The nanobody covered a patch of β-strands and neighbouring loops on small ribosomal subunit protein bS6 from Candidatus Cloacimonadota. Aromatic and aliphatic side chains lay among charged ones there, offering both nonpolar surface and partners for hydrogen bonds.

Target sequence: MENKTERNAMKKFYESMIIIKPLSEEETNQTIETVKNFLTEREAEIDNVNVWGLRRLAYEIEKQADGYYVILYFTLEPNHIKALENFYRLNENIIRFNVIKKDKK

Starting nanobody: QVQLQESGGGLVQPGGSLRLSCAASGFTGSFAIMGWFRQAPGKEREFVAASVGGGLLTNYADSVKGRFTISTDNAKNTVYLQMNSLNSGDTAVYYCAAAVSFVDDLDSPGNYDYWGQGTQVTVSS

Computed backbone of the complex, before any changes:
Amino acid sequence: MENKTERNAMKKFYESMIIIKPLSEEETNQTIETVKNFLTEREAEIDNVNVWGLRRLAYEIEKQADGYYVILYFTLEPNHIKALENFYRLNENIIRFNVIKKDKK
Amino acid sequence: QVQLQESGGGLVQPGGSLRLSCAASGFTGSFAIMGWFRQAPGKEREFVAASVGGGLLTNYADSVKGRFTISTDNAKNTVYLQMNSLNSGDTAVYYCAAAVSFVDDLDSPGNYDYWGQGTQVTVSS
Repeated sequence: MENKTERNAMKKFYESMIIIKPLSEEETNQTIETVKNFLTEREAEIDNVNVWGLRRLAYEIEKQADGYYVILYFTLEPNHIKALENFYRLNENIIRFNVIKKDKK
Repeated sequence: QVQLQESGGGLVQPGGSLRLSCAASGFTGSFAIMGWFRQAPGKEREFVAASVGGGLLTNYADSVKGRFTISTDNAKNTVYLQMNSLNSGDTAVYYCAAAVSFVDDLDSPGNYDYWGQGTQVTVSS
């Protein structure tokens, strides 16, 4: 039963935090839009984008003391997750991220 | 079944240090938030610290800032609390908590889905 769900390449629920380096409002919004476009191009359904905003980092990362925190809530086929993570990793404006797979929304 | 298991509690003198650990088992993913609460006798459970996104963001109660440090070993689904400069006000049962979803209000016990059984920390001369 559980294996059939994974085999069917069904969309799963994900939550993802990204930290964007401190940039202009325009550049920050563009970074968020680029992530949203990456997801929608792969038929993701974006349930919510929660902007937590500028926060002091727990530790300095790449000489940044602050980061701009955004949480994305979406459904996506699991076979696109490695591509999403690679997309995050290659984006110069995203300094850290994670992706959490959810069993249910 | 998801289980959280605290360890590292005990008796310590004022000014001393303890390190608490909390290991999660029975969960195959990652938690969005892992944190610590505490409850002294006759008082309500209060927030101590939280690690969000496996340490991407940390938050502390004002009463412990600068003295306590939360950290994680994400590969083991384990969270730690390093407690330094302990005083009698830190005496309490410390509970590990975990949430499966990101939530902005880290101070609310109701936002956490799983709880440990607690470990006693006692600070006395």

Residues are numbered sequentially along each chain, not by an antibody scheme. All structures and all shifts in binding were computed, and none was checked by experiment.

The starting binder used two loops. In CDR2, Val52 and Leu57 rested against the target's Trp52, while Leu56 lay across its Met17, Ile19, Arg96, Phe97 and Asn98. In CDR3, Ser101 hydrogen-bonded to the target's Glu15 and Lys102, and Phe102 nestled among its Glu15, Met17, Ile71 and Ile100. Each design was built on the best so far, called the baseline, and compared with it.

With glutamine in place of Gly54 and aspartate in place of Leu57, both in CDR2, the binder was expected to bind far less tightly. Gly54 had made no steady contact, but the binder's Leu57 had leaned on the target's Trp52 and Tyr69. The variant could not be placed reliably. A carboxylate is a poor substitute for leucine against aromatic rings, though losing glycine's flexibility may also have mattered.

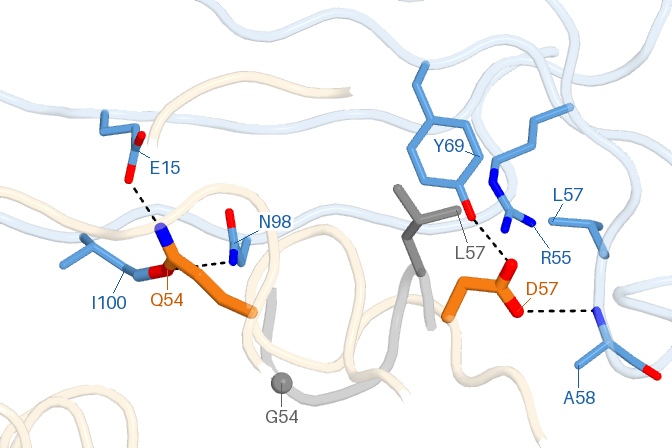
Aspartate in place of Leu57 and glutamine in place of Gly54 near the target's Arg55, Leu57 and Tyr69, with old side chains gray, new ones orange and target residues blue. In every panel, a dashed line is a polar contact in that particular model; the text follows the consensus of the predictions, so the two can differ.

Given threonine in place of Val100 and proline in place of Ser108, both in CDR3, the variant was expected to surpass the baseline in binding. Val100 had rested against the target's Lys102, and the similarly shaped but polar threonine formed a backbone hydrogen bond to it. Position 108 had no steady contact before or after, although proline might have stiffened the loop. Neither swap was tested alone, and both passed into the new baseline.

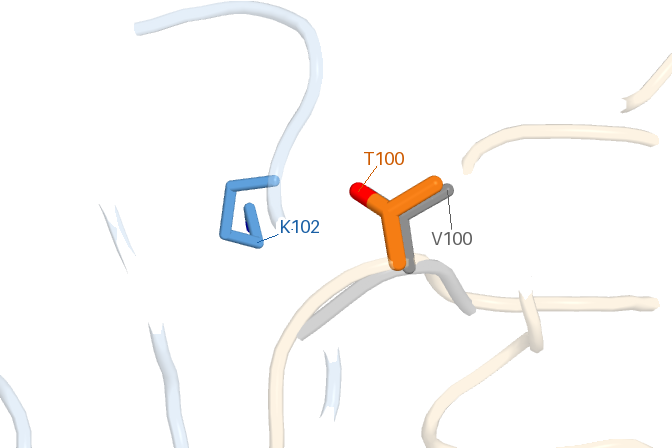
Threonine in place of Val100, beside the target's Lys102.

The modelled interface after lysine in place of Thr28 in CDR1 and lysine in place of Phe102 in CDR3 was much less stable. Thr28 had no lasting hold on the target. Phe102, however, had fitted against the target's Glu15, Met17, Trp52, Ile71 and Ile100, with backbone hydrogen bonds to Glu15 and Tyr73. No dependable pose emerged, perhaps because a flexible, charged chain could not replace a ring in that largely nonpolar site.

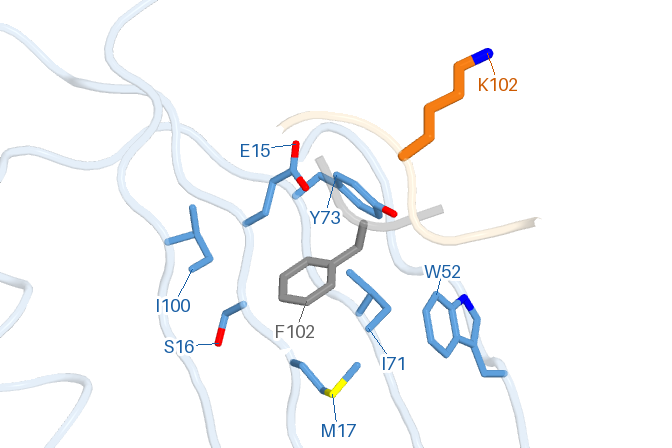
Lysine in place of Phe102, laid onto the earlier pose among the target's Glu15, Met17, Trp52 and Ile71.

Following threonine in place of Phe31 in CDR1 and valine in place of Leu57 in CDR2, the complex was predicted to be far less stable. The binder adopted a different pose. Position 31 went from grazing the target's Ile100 to grazing its Glu15 and Lys102, and Val57 met the target's own Leu57 instead of Trp52 and Tyr69. Valine may have been too short to maintain the aromatic contacts.

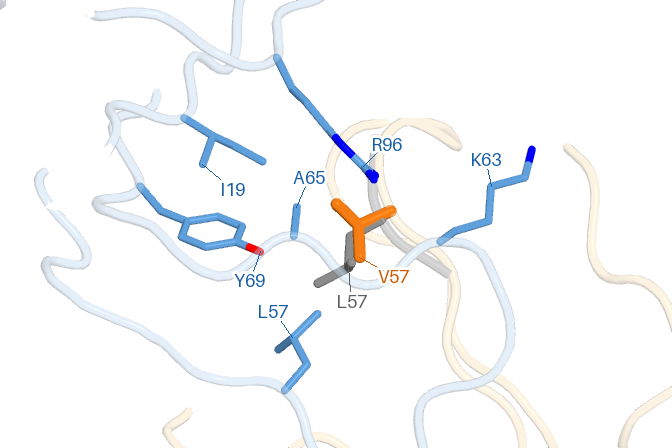
Valine in place of Leu57, with the old binder laid onto the new pose near the target's Ile19, Leu57 and Tyr69.

Where tryptophan stood in place of Phe102 and isoleucine in place of Val103 in CDR3, predicted affinity fell steeply. Val103 had only brushed the target's Trp52, whereas Phe102 had been closely surrounded. Both swaps added nonpolar bulk, and the binder found no convincing position, suggesting that the site had little spare room.

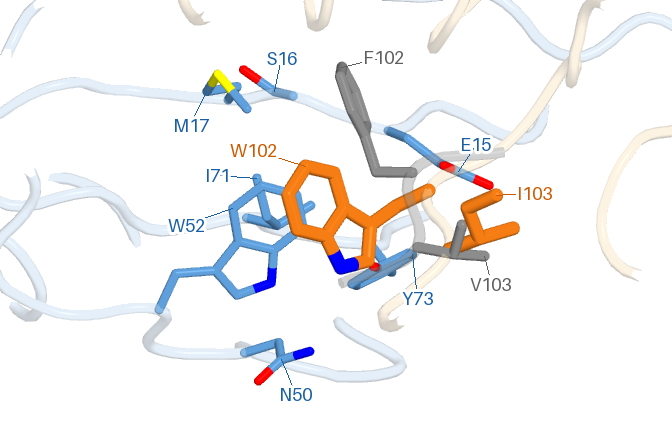
Tryptophan in place of Phe102 and isoleucine in place of Val103, laid onto the earlier pose near the target's Met17, Trp52 and Ile71.

With histidine in place of Phe31 in CDR1, valine in place of Leu57 in CDR2 and asparagine in place of Asp104 in CDR3, the binder was expected to bind much more weakly. The binder's Leu57 and Asp104 had both lain against the target's Trp52, so that ring had two of its partners changed together. The pose was too uncertain to reveal new contacts, and Phe31 had also been replaced in the earlier valine design, so blame could not be assigned.

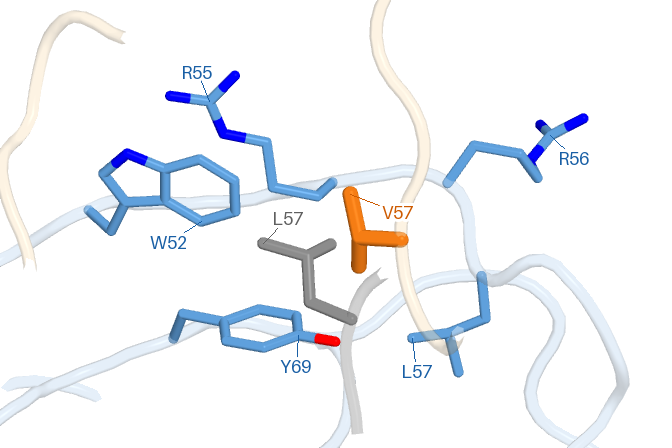
Valine in place of Leu57, near the target's Trp52, Arg55 and Tyr69.

Given isoleucine in place of Val52 in CDR2, with leucine in place of Phe102 and alanine in place of Asp104 in CDR3, the variant was expected to fall far short of the baseline. All the original residues had touched the target's Trp52. Their replacements were nonpolar, yet no trustworthy pose resulted, which suggested that shape mattered here as well as hydrophobicity.

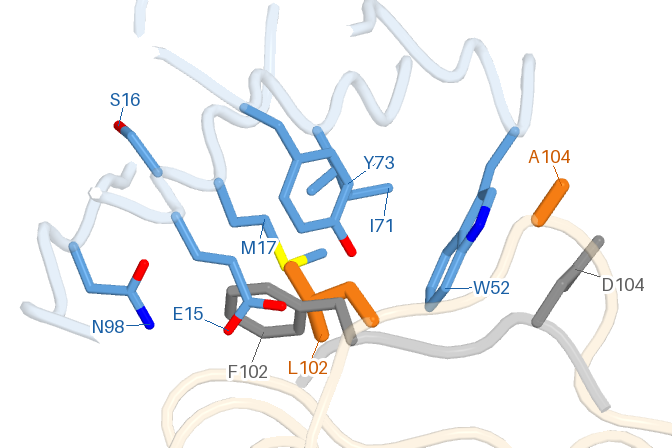
Leucine in place of Phe102 and alanine in place of Asp104, near the target's Met17, Trp52 and Ile71.

The modelled interface after lysine in place of Gly53 and histidine in place of Leu56, both in CDR2, was far less stable. Like the glycine, Lys53 only skimmed the target. His56 kept leucine's contact with the target's Ile19 and hydrogen-bonded to Tyr69 and the backbone of Ala58, but gave up Met17, Arg96 and Phe97. Elsewhere, the binder's Val52 left the target's Trp52, and Ser101 lost its bond to Glu15. The new bonds apparently did not repay these losses.

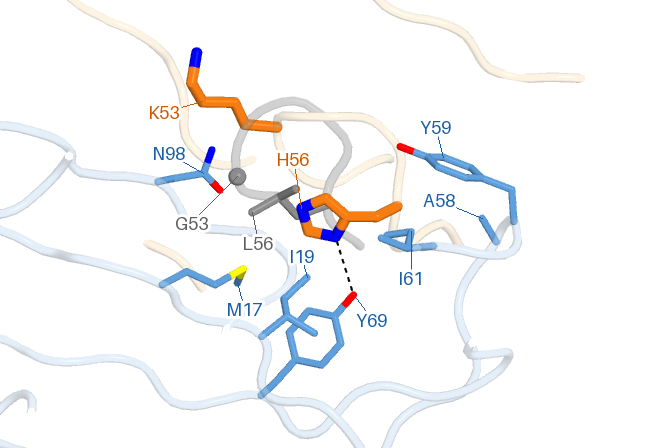
Histidine in place of Leu56 and lysine in place of Gly53, near the target's Ile19, Ala58, Tyr69 and Asn98.

Following lysine in place of Gly54 in CDR2 and leucine in place of Phe102 in CDR3, the complex was predicted to be much less stable. It had no reliable pose. Leucine lacks the flat face that phenylalanine had set among the target's Met17, Trp52 and Ile71. Gly54, although it made no steady contact, may also have been needed for the loop's shape.

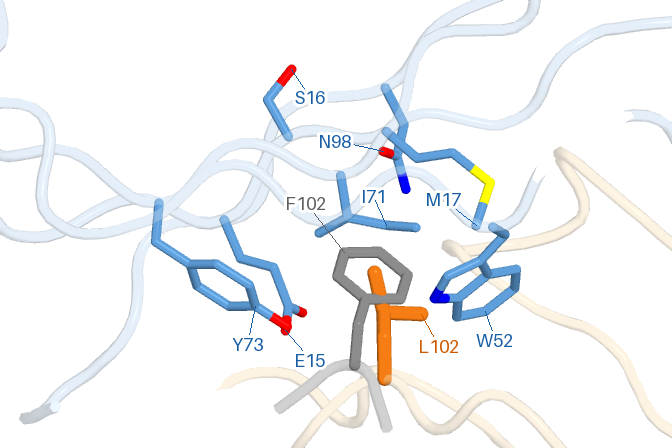
Leucine in place of Phe102, among the target's Met17, Trp52 and Ile71.

Where tyrosine stood in place of Phe102 and proline in place of Asp104 in CDR3, predicted affinity dropped sharply. The contacts both residues had made with the target's Trp52 could not be followed, because the binder's placement became uncertain. Tyrosine's hydroxyl may have crowded a snug site, or proline may have distorted the loop.

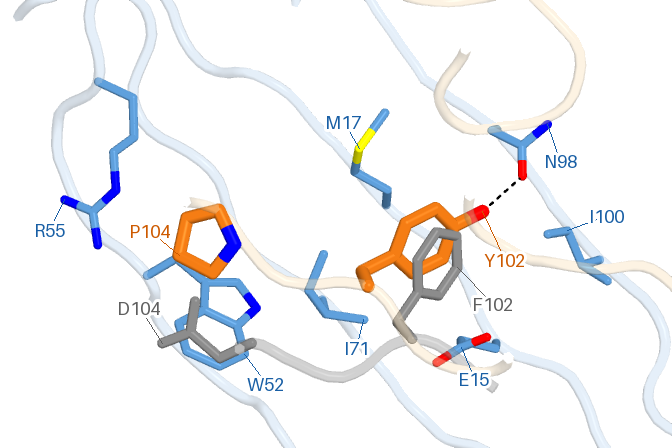
Tyrosine in place of Phe102 and proline in place of Asp104, near the target's Glu15, Trp52 and Ile71.

With arginine in place of Gly55 in CDR2 and glycine in place of Phe102 in CDR3, the binder was expected to bind far less tightly. One swap put a long, charged chain where glycine had just brushed the target's Ala58. The other removed the ring altogether, presumably leaving the target's Met17 and Ile71 uncovered. No credible pose was obtained.

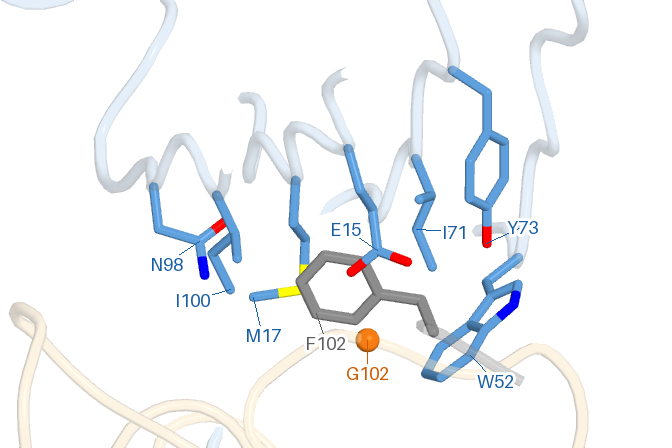
Glycine in place of Phe102, near the target's Met17, Ile71 and Ile100.

Given aspartate in place of Ser30 in CDR1, with alanine in place of Gly53 and proline in place of Leu56 in CDR2, the variant was expected to outdo the baseline in binding. Position 30 still only grazed the target's Ile100. Where Gly53 had scarcely reached the target's Asn98, alanine fitted against both Asn98 and Met17. Pro56 abandoned leucine's partners for the target loop containing Leu57, Tyr59 and Ile61, and formed a backbone-to-backbone hydrogen bond with Ala58.

The binder's Leu57 also gained the target's Arg55, and Thr100 added a hydrogen bond to Lys102. One reading was that proline held CDR2 against the loop while alanine took over at Met17. The three swaps were carried forward together.

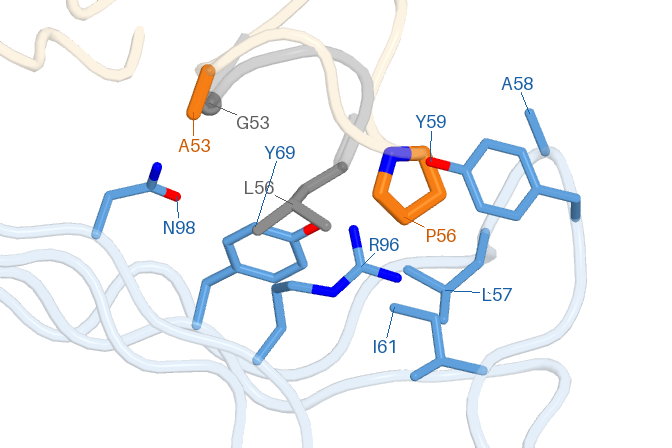
Proline in place of Leu56 and alanine in place of Gly53, with the old binder laid onto the new pose near the target's Leu57, Ala58, Tyr59, Ile61 and Asn98.

The modelled interface after valine in place of Gly55 in CDR2 and histidine in place of Ser101 in CDR3 was much less stable. His101 kept serine's bonds to the target's Glu15 and Lys102. Gly55 had skimmed the target's Tyr59 and Arg96, whereas valine pressed against Met17, Ile19 and Phe97. Some neighbours gained contacts, but the binder's Val52 traded Trp52 for Met17, Ala53 lost Met17, and Leu57 lost Arg55. The added bulk seemed to displace a well-seated loop.

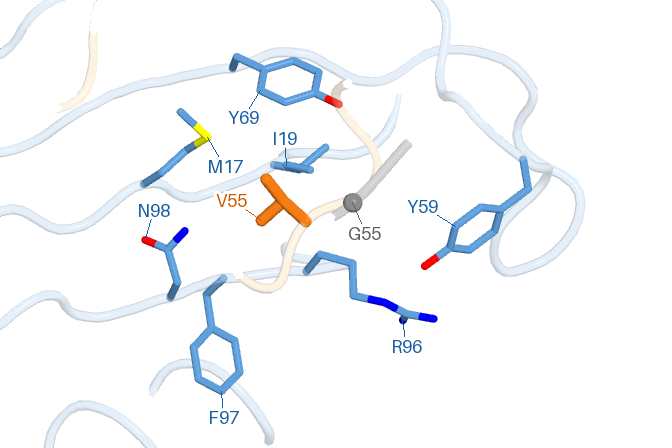
Valine in place of Gly55, beside the target's Met17, Ile19 and Phe97.

Following arginine in place of Ser101, glutamine in place of Phe102 and phenylalanine in place of Val103, the complex was predicted to be far less stable. These CDR3 swaps rewrote the stretch that had bonded to the target's Glu15, Tyr73 and Lys102, and no clear pose remained. A ring at position 103 apparently could not compensate for a polar amide at 102 and a much longer chain at 101.

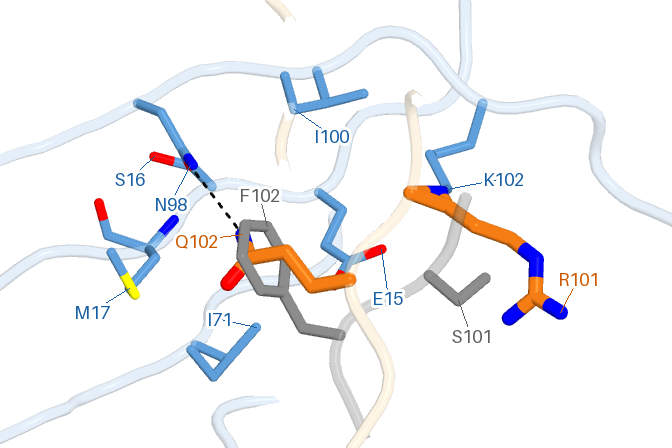
Glutamine in place of Phe102 and arginine in place of Ser101, near the target's Glu15, Met17 and Lys102.

Where serine stood in place of Asp30 in CDR1 and leucine in place of Pro56 in CDR2, restoring the starting residues, predicted affinity fell a long way. Ser30 remained peripheral. Leu56 kept the target's Tyr59 and the backbone bond with Ala58, but exchanged Leu57 and Ile61 for Ile19, Arg96 and a backbone bond to Tyr69. The binder's Ala53 lost Met17. Alanine thus could not sustain the baseline's advantage alone, and the contacts pointed to proline as its likelier partner.

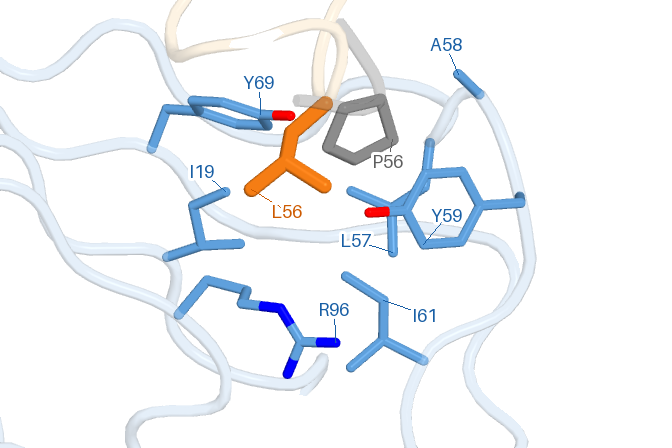
Leucine in place of Pro56, near the target's Ile19, Ala58, Tyr59 and Arg96.

With leucine in place of Thr100 and alanine in place of Asp104 in CDR3, the binder was expected to bind much less tightly. Leu100 kept the backbone bond to the target's Lys102 but, lacking a hydroxyl, lost the additional one. Ala104 still touched the target's Trp52. The binder's Ser101 also lost Glu15, and Ala53 lost Met17, suggesting a wider loosening that could not be traced to either swap.

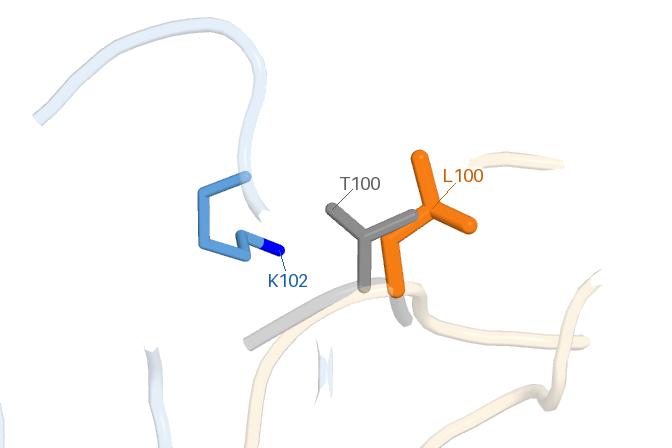
Leucine in place of Thr100, beside the target's Lys102.

The best design overall carried Asp30, Ala53, Pro56, Thr100 and Pro108. It was predicted to bind far better than the starting nanobody, with moderate confidence in its modelled interface.

Final sequence: QVQLQESGGGLVQPGGSLRLSCAASGFTGDFAIMGWFRQAPGKEREFVAASVAGGPLTNYADSVKGRFTISTDNAKNTVYLQMNSLNSGDTAVYYCAAATSFVDDLDPPGNYDYWGQGTQVTVSS

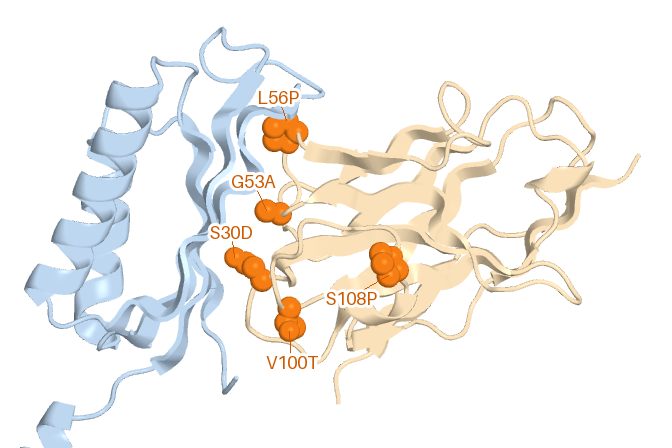
The whole final complex, with the target pale blue, the binder pale orange and side chains that differ from the start as orange spheres.

On this target, the predictions favored phenylalanine at binder position 102, set among the target's Met17, Trp52, Ile71 and Ile100, with its backbone bonded to Glu15 and Tyr73. Every design that replaced it lost a reliable pose, although each carried other swaps. Beside it, they favored small hydroxyl-bearing residues, Thr100 and Ser101, facing the target's Lys102 and Glu15.

They also favored keeping the target's Trp52 covered by the binder's Val52, Leu57 and Asp104, and pairing a small Ala53 against the target's Met17 with a compact Pro56 against its loop from Leu57 to Ile61. They weighed against designs with larger residues at glycines 54 and 55, a shorter or charged side chain at 57, or new contacts won at the expense of those already holding CDR2 and CDR3 in place.